Student: One tryptophan stands out in the patch of target we're studying. It sits in a strand, next to a histidine. The target is a DUF2188 domain-containing protein from Actinomycetota, and the binder is a nanobody. Here are the starting sequences.

Target: MSDTNTAKVAPRAHIRITYTGPVYPHWEIVGTYGEPELIEEFARRAYMRLMYVSLKDSQCRRNRERIKVDAENEGISLEWSPEEVERQPTA

Starting nanobody: QVQLVESGGGLVQTGGSLRLSCAASGRTSSIIMSGWFRQAPGKEREFVSSIDWRSGSTFYANSVKGRFTISRDNAKNTVYLQMNSLKAEDTAVYYCAAFAPLPGGSGDYRFTAYWGQGTQVTVSS

In silico complex, binder last:
Amino acid sequence: MSDTNTAKVAPRAHIRITYTGPVYPHWEIVGTYGEPELIEEFARRAYMRLMYVSLKDSQCRRNRERIKVDAENEGISLEWSPEEVERQPTA
Amino acid sequence: QVQLVESGGGLVQTGGSLRLSCAASGRTSSIIMSGWFRQAPGKEREFVSSIDWRSGSTFYANSVKGRFTISRDNAKNTVYLQMNSLKAEDTAVYYCAAFAPLPGGSGDYRFTAYWGQGTQVTVSS
């Protein structure tokens, strides 16, 4: 029933999340292209999830996973930089 | 551009109360979140409390839950921190922060933090 069954869907936005170190605010969130209102709303939710937890806290990993799921569901291409943030340090 | 001015700090005895205010001016409609942070001598600046400007949801550091309350007066673009049952360890410079899109970025849509100058809170026995 879909007219676009064979076409790939381009991302609605691209968002880069960068770990900036152990001192608040820890993170920088940048929308590099896409729909401005989608970027703002997504960045707001992502920022809220990331600002209260240290990188070592297991809640940070859960919050990062939720951000990834939200991005996928909303058609957002999501980049983490540097990539070592995705690895749990020892635990 | 957002400007923040804190007020309400001072000297108070253990068990006492203070109410801090953070008045925002400039492009206040762009603010997405406000918060309070504090820094004691020789320590890193730490999160105290935050409020989401769209939903009104609030968050607190564990060390202040049940004692501090963040609130916002929509008409005055002012965020408050009501501090009750103050303890010596609450002594610090308290900073208001606001998070908003950075204006004028070409090709990028970025968020940045604006900070106030800080207000001293001293809790003595």

What should I know before I ask about substitutions?

Tutor: That tryptophan is Trp27, and its neighbour is His26. The strand running from there to Tyr33 lies near a helix that includes Pro36, Arg44 and Tyr47. Binder residues are numbered straight along the chain, not by an antibody scheme. The structures and the verdicts on binding all come from a computer model's confidence in the interface; nothing here was measured in a laboratory. The model places the starting nanobody too uncertainly for its contacts to be read.

Student: Take two neighbours in the binder's CDR3, D108E and Y109V. One keeps its negative charge on a longer side chain, and the other trades an aromatic ring for a small nonpolar group. How does the variant do?

Tutor: It is predicted to improve binding by a large margin, so both substitutions carry forward. With no reliable starting contacts, there is no true before and after. In the new model, the binder's Glu108 forms a salt bridge with the target's Arg16 and packs against Val30 and Thr32. Val109 pairs backbone to backbone with the target's Gly31. Opposite charges plausibly help at 108, but the two changes came together, so neither earns the credit alone.

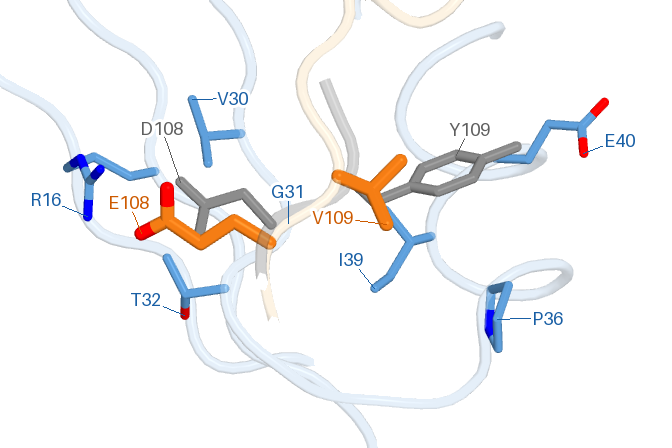
Close-up of D108E and Y109V, with target residues including Arg16, Val30, Gly31 and Pro36. Only one of the repeated predictions is pictured each time, with dashes for its possible hydrogen bonds; a bond that most other predictions lack is treated as absent in the text.

Student: On that incumbent, try I32E in CDR1 with F111V in CDR3. One brings in a negative charge, and the other shortens an aromatic side chain.

Tutor: This variant is predicted to be severely harmful, and the incumbent stays. Before the change, the binder's Ile32 touches the target's Glu40 and Arg44, while Phe111 packs on Ile29, Ile39, Glu40 and Ala43 and pairs with Ile29 through the backbone. Afterwards the model has no dependable placement at all. Valine probably fills less of the space that phenylalanine occupied, but the pair can't be separated.

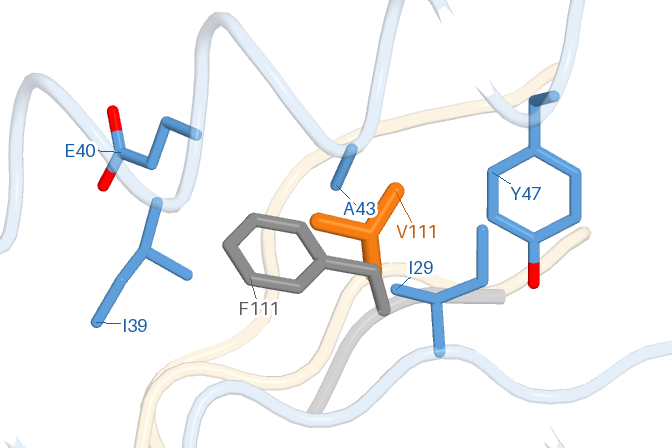
Close-up of F111V, with target residues Ile29, Ile39, Glu40, Ala43 and Tyr47.

Student: What about I32L by itself? It only rearranges a nonpolar side chain.

Tutor: It is predicted to be harmless, neither gaining nor losing noticeably, and the incumbent keeps Ile32. Leucine rests on the target's Glu40 and Arg44 just as isoleucine does. The two are the same size and equally nonpolar, which probably explains the tie.

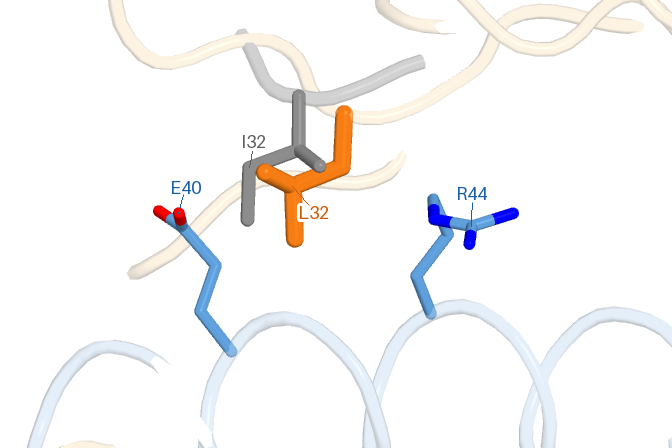
Close-up of I32L, with target residues Glu40 and Arg44.

Student: Now E108S, which swaps the charged CDR3 side chain for a short, neutral one.

Tutor: It underperforms the incumbent in silico, so Glu108 stays. Glutamate's salt bridge to the target's Arg16 disappears, as does its packing on Val30 and Thr32. Serine makes only slight contact with Gly31 and Thr32. The binder's Met33 also loses its contact with the target's Tyr47. Serine is shorter and carries no charge, so it likely can't replace what glutamate offers.

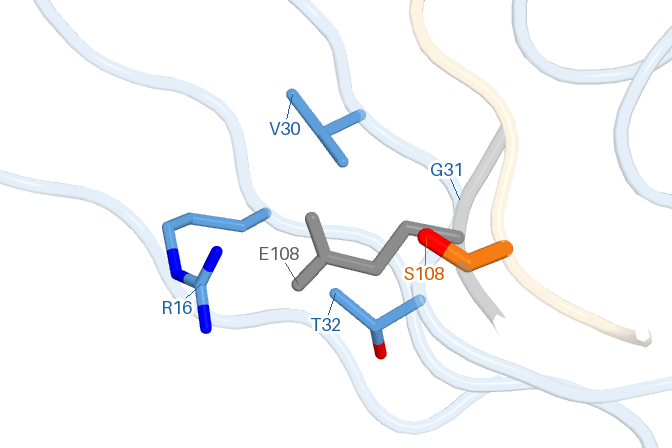
Close-up of E108S, with target residues Arg16, Val30, Gly31 and Thr32.

Student: I32L comes back, this time with P101R and L102V in CDR3. Does the company matter?

Tutor: Apparently so: the variant is predicted to improve binding, and all three substitutions carry forward. Leu32 keeps its packing on the target's Glu40 and Arg44, and its backbone now hydrogen-bonds to Arg44. Val109 gains contact with Pro36 and Ile39, though Met33 loses Tyr47 and Glu108 loses Thr32. Positions 101 and 102 have no steady target contact before or after. Since I32L alone changes nothing noticeable, the gain seems to need at least one of the others, but the contacts don't show how.

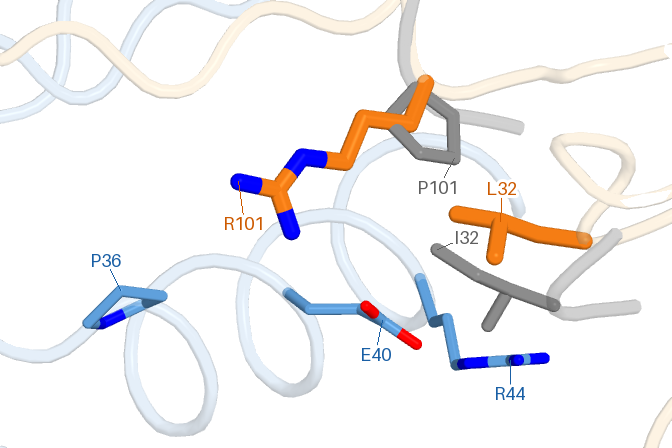
Close-up of I32L and P101R, with target residues Pro36, Glu40 and Arg44.

Student: From this incumbent, consider L32V and F111Q. The first trims a nonpolar side chain, and the second replaces an aromatic one with a polar one.

Tutor: Binding is predicted to be impaired badly, and neither is kept. Val32 loses steady contact with the target, including the links to Glu40 and Arg44. Gln111 keeps the backbone pairing with Ile29 and still touches Glu40, but phenylalanine's packing on Ile29, Ile39 and Ala43 is gone. Polar glutamine is probably a poor match for those nonpolar neighbours. The binder's Arg54 also loses its salt bridge with the target's Glu41. The blame can't be divided between the two substitutions.

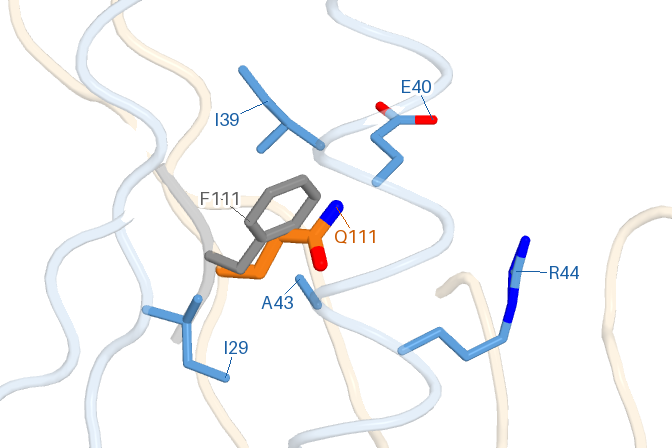
Close-up of F111Q, with target residues Ile29, Ile39, Glu40, Ala43 and Arg44.

Student: Next come two glycines: G35R in CDR1 and G107N in CDR3. Both gain a side chain, one of them long and charged.

Tutor: Together they outperform the incumbent in silico, and both carry forward. Gly35 only grazes the target's Met51, whereas Arg35 packs on Tyr47 and Met51 and its side chain hydrogen-bonds to the backbone of Tyr47. Position 107 has only slight contact either way, with Tyr33 added to Gly31 and Thr32. Met33 regains Tyr47, and Phe59 reaches Met51. Arginine's length offers a likely reason, though G107N was never tested apart from it.

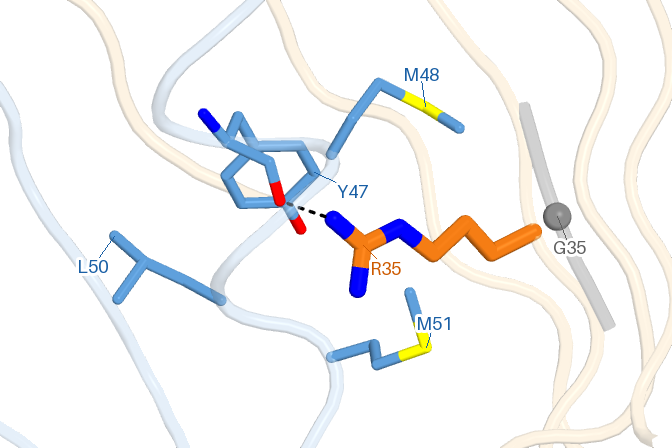
Close-up of G35R, with target residues Tyr47, Met48, Leu50 and Met51.

Student: Then a single substitution late in CDR3, A113D, putting a negative charge where there was a small nonpolar group.

Tutor: It is predicted to be helpful, and Asp113 joins the incumbent. Alanine only brushes the target's His26, Trp27 and Tyr47. Aspartate packs on all three, and its side chain hydrogen-bonds to His26, Tyr47, Tyr52 and the backbone of Trp27. The binder's own backbone at 113 also bonds to His26 and pairs with Trp27. Nearby, Arg110 gains packing on Glu28, and Thr112 gains a hydrogen bond to Trp27's backbone. The likely reason is that aspartate's polar side chain can form hydrogen bonds that alanine's cannot.

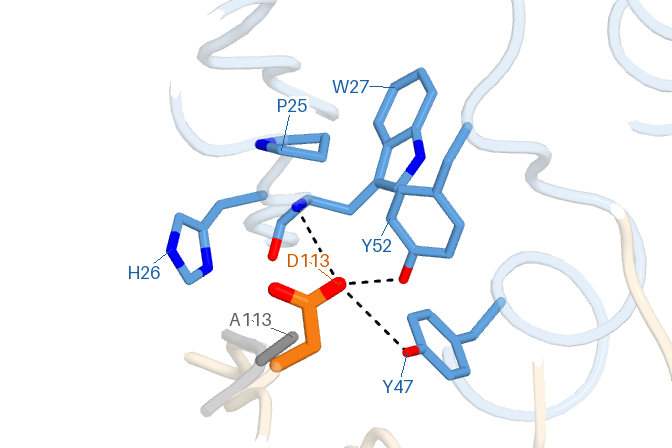
Close-up of A113D, with target residues Pro25, His26, Trp27, Tyr47 and Tyr52.

Student: With Asp113 in place, look at D52G in CDR2 and F99I in CDR3. One removes a charged side chain, and the other swaps an aromatic for a branched nonpolar one.

Tutor: The pair is predicted to impair binding, so both original residues stay. Asp52 gives up its salt bridge with the target's Arg44, and glycine makes no steady contact. Phe99 packs on Ile29, Ala43 and Tyr47, but Ile99 reaches only Tyr47. Phe111 picks up contacts with Ile39 and Tyr47, yet Arg54 loses its salt bridge with Glu41. Glycine has no side chain with which to replace the lost charge pairing, but how much each substitution costs is unknown.

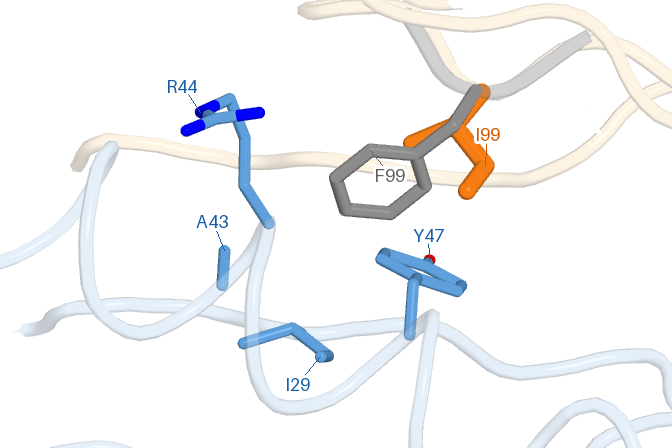
Close-up of F99I, with target residues Ile29, Ala43, Arg44 and Tyr47.

Student: How about A97M and D113T, both in CDR3? The first adds bulk, and the second removes a charge but stays polar.

Tutor: This variant underperforms in silico and is set aside. Met97 does gain packing on the target's Tyr47, which Ala97 only grazes. Thr113, however, keeps just a hydrogen bond to His26 and packing on Tyr47, losing the links to Trp27 and Tyr52. Thr112 loses its bond to Trp27 as well. The added bulk at 97 evidently doesn't make up for the rest, though its own effect isn't isolated.

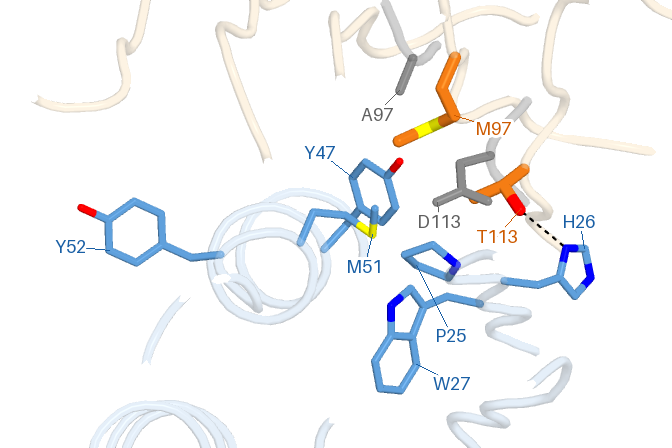
Close-up of A97M and D113T, with target residues including His26, Trp27, Tyr47 and Tyr52.

Student: And two CDR1 substitutions, L32D and R35M? A charge arrives at one position and leaves the other.

Tutor: They are predicted to be harmful together, and the incumbent stands. Asp32 forms a salt bridge with the target's Arg44 but loses contact with Glu40, whose like charge may be unwelcome. Met35 still packs on Tyr47 and Met51, but arginine's hydrogen bonds to the backbone of Tyr47, Met48 and Leu50 vanish. The shares of blame are unresolved, but a new salt bridge clearly isn't enough to rescue the pair.

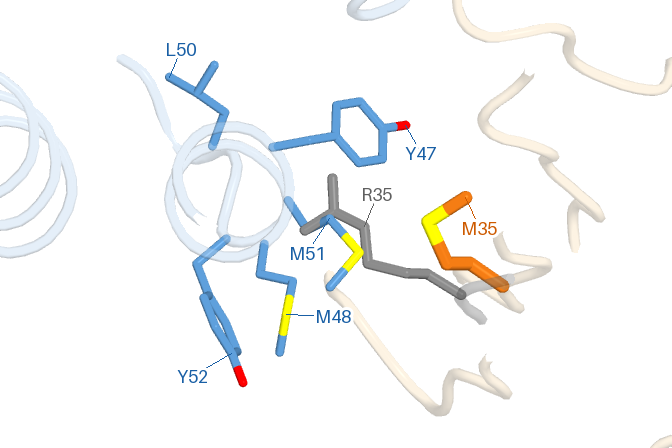
Close-up of R35M, with target residues Tyr47, Met48, Leu50, Met51 and Tyr52.

Student: Consider V109T alone, a similar-sized side chain with some polarity.

Tutor: The prediction barely moves, so it counts as harmless, and Val109 remains. Threonine keeps the backbone pairing with the target's Gly31 and the packing on Pro36 and Ile39. Similar size is the probable reason. Small shifts elsewhere, such as Leu32 losing its backbone bond to Arg44, come with no clear change in the outcome.

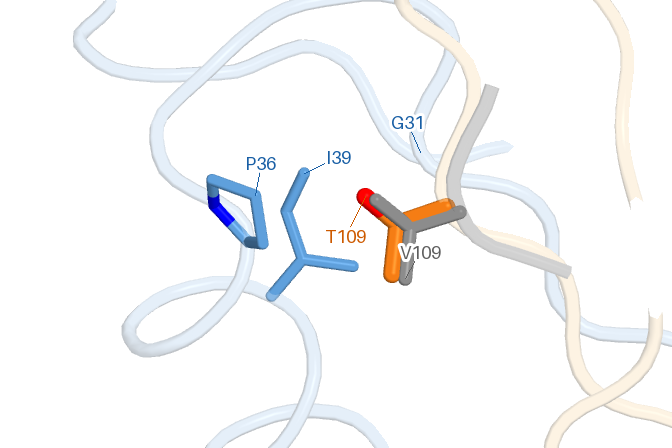
Close-up of V109T, with target residues Gly31, Pro36 and Ile39.

Student: What if V109T is joined by R54Y in CDR2 and D113Y in CDR3? Two charged side chains become aromatic.

Tutor: That combination is predicted to impair binding, and none of it is adopted. Tyr54 still packs on the target's Arg44 but can't form arginine's salt bridge with Glu41, because it lacks the charge. Tyr113 packs on Pro25 and Tyr47 and loses every hydrogen bond that Asp113 makes to His26, Trp27, Tyr47 and Tyr52. Since V109T alone is harmless, suspicion falls on 54, 113 or both.

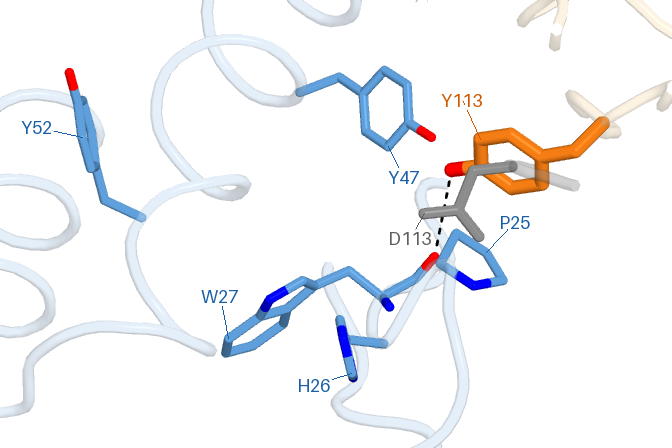
Close-up of D113Y, with target residues Pro25, His26, Trp27, Tyr47 and Tyr52.

Student: Now F99H with D113P, again in CDR3. A more polar ring comes in at one position and a rigid proline at the other.

Tutor: The variant falls far below the incumbent in silico, and both substitutions are dropped. His99 keeps the target's Tyr47 but loses Ile29 and Ala43. Pro113 touches only His26, and the hydrogen bonds at that position are gone. Thr112 also lets go of Trp27, and Arg110 of Glu28. Proline's side chain can't hydrogen-bond, a likely part of the problem, but the two effects remain entangled.

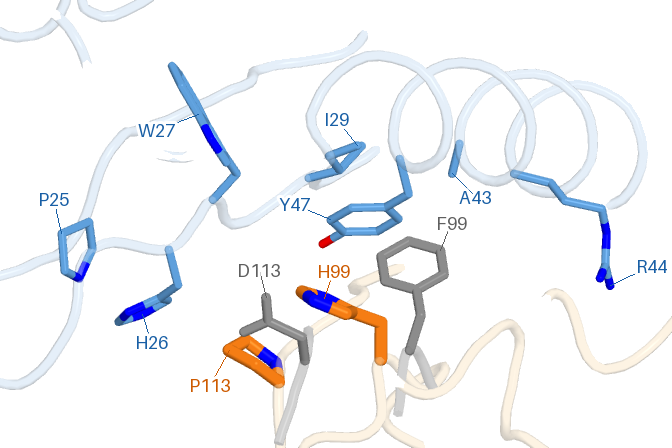
Close-up of F99H and D113P, with target residues including His26, Trp27, Ile29, Ala43 and Tyr47.

Student: Back to 109, with V109W. That is a much larger, aromatic side chain.

Tutor: It is predicted to make no real difference, so the incumbent keeps valine. Tryptophan retains the backbone pairing with the target's Gly31 and the packing on Pro36 and Ile39. The position seems to have room for the extra size, but the added bulk brings no clear predicted benefit.

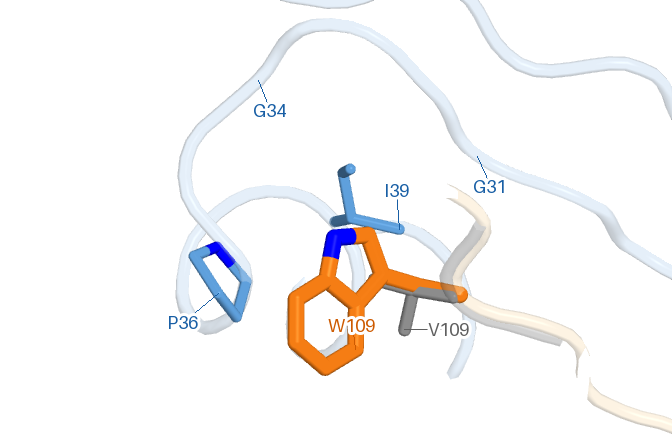
Close-up of V109W, with target residues Gly31, Gly34, Pro36 and Ile39.

Student: And F99Y alone? It keeps the ring and adds a hydroxyl.

Tutor: It is predicted to be strongly harmful, and Phe99 stays. Tyr99 still packs on the target's Tyr47 but loses Ile29 and Ala43, the same two contacts that isoleucine and histidine lose here. Nearby, Thr112 loses its bond to Trp27's backbone, and Asp113 loses its backbone pairing with that residue. The added polar group may sit poorly beside nonpolar Ile29 and Ala43.

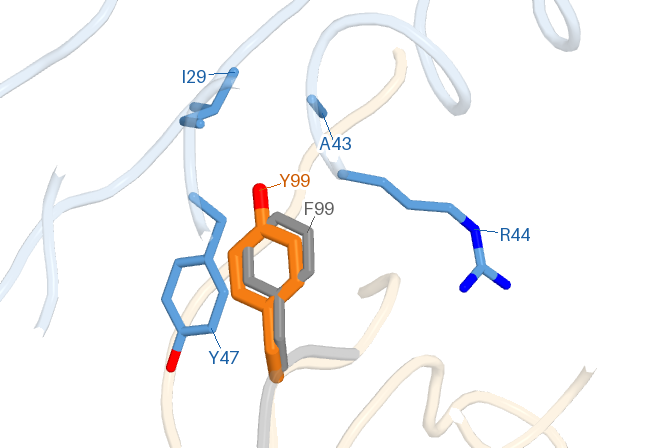
Close-up of F99Y, with target residues Ile29, Ala43, Arg44 and Tyr47.

Student: So which design stands at the end?

Tutor: The best is the incumbent that took shape with A113D. It carries D108E, Y109V, I32L, P101R, L102V, G35R, G107N and A113D, and is predicted to bind far better than the start.

Final nanobody: QVQLVESGGGLVQTGGSLRLSCAASGRTSSILMSRWFRQAPGKEREFVSSIDWRSGSTFYANSVKGRFTISRDNAKNTVYLQMNSLKAEDTAVYYCAAFARVPGGSNEVRFTDYWGQGTQVTVSS

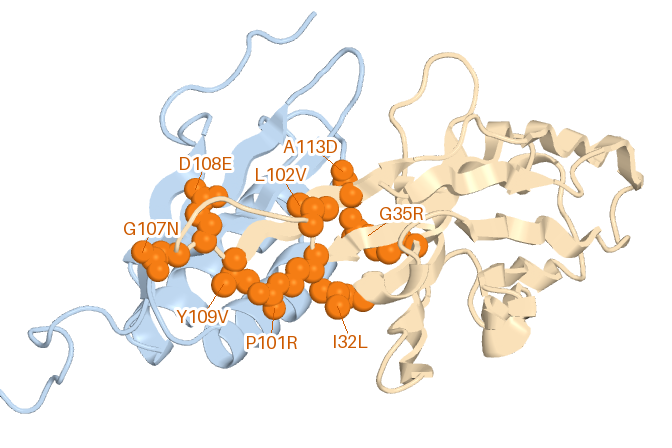
The whole final complex, with the target in pale blue, the binder in pale orange and the side chains that differ from the start as orange spheres.

Student: What does this target want from a binder?

Tutor: The predictions favor a CDR3 that lines up with the target's strand and also reaches its helix. Position 99 wants phenylalanine against Ile29, Ala43 and Tyr47; tyrosine alone is costly, and isoleucine and histidine fare badly in company. Position 111 also appears to want phenylalanine, though valine and glutamine were tried only in pairs. At 113, aspartate suits His26, Trp27, Tyr47 and Tyr52. It clearly beats alanine, while threonine, tyrosine and proline all appear in weaker combinations.

At 108, glutamate is favored over serine. Its salt bridge to Arg16 is absent from the final model, however, where it packs on Val30, so charge pairing may not be the whole story. Position 109 is forgiving: valine, threonine and tryptophan all preserve the pairing with Gly31.

Around the helix, leucine or isoleucine suits 32, while valine and acidic residues there appear only in losing pairs. A long arginine at 35 looks useful for reaching the backbone of Tyr47, Met48 and Leu50. Asp52 and Arg54 pair with Arg44 and Glu41, and are best left charged, though neither was tested alone. The main things to avoid are replacing Phe99 and giving up the hydrogen bonds around Trp27 for bulk alone. Whether the final design truly binds is still unknown.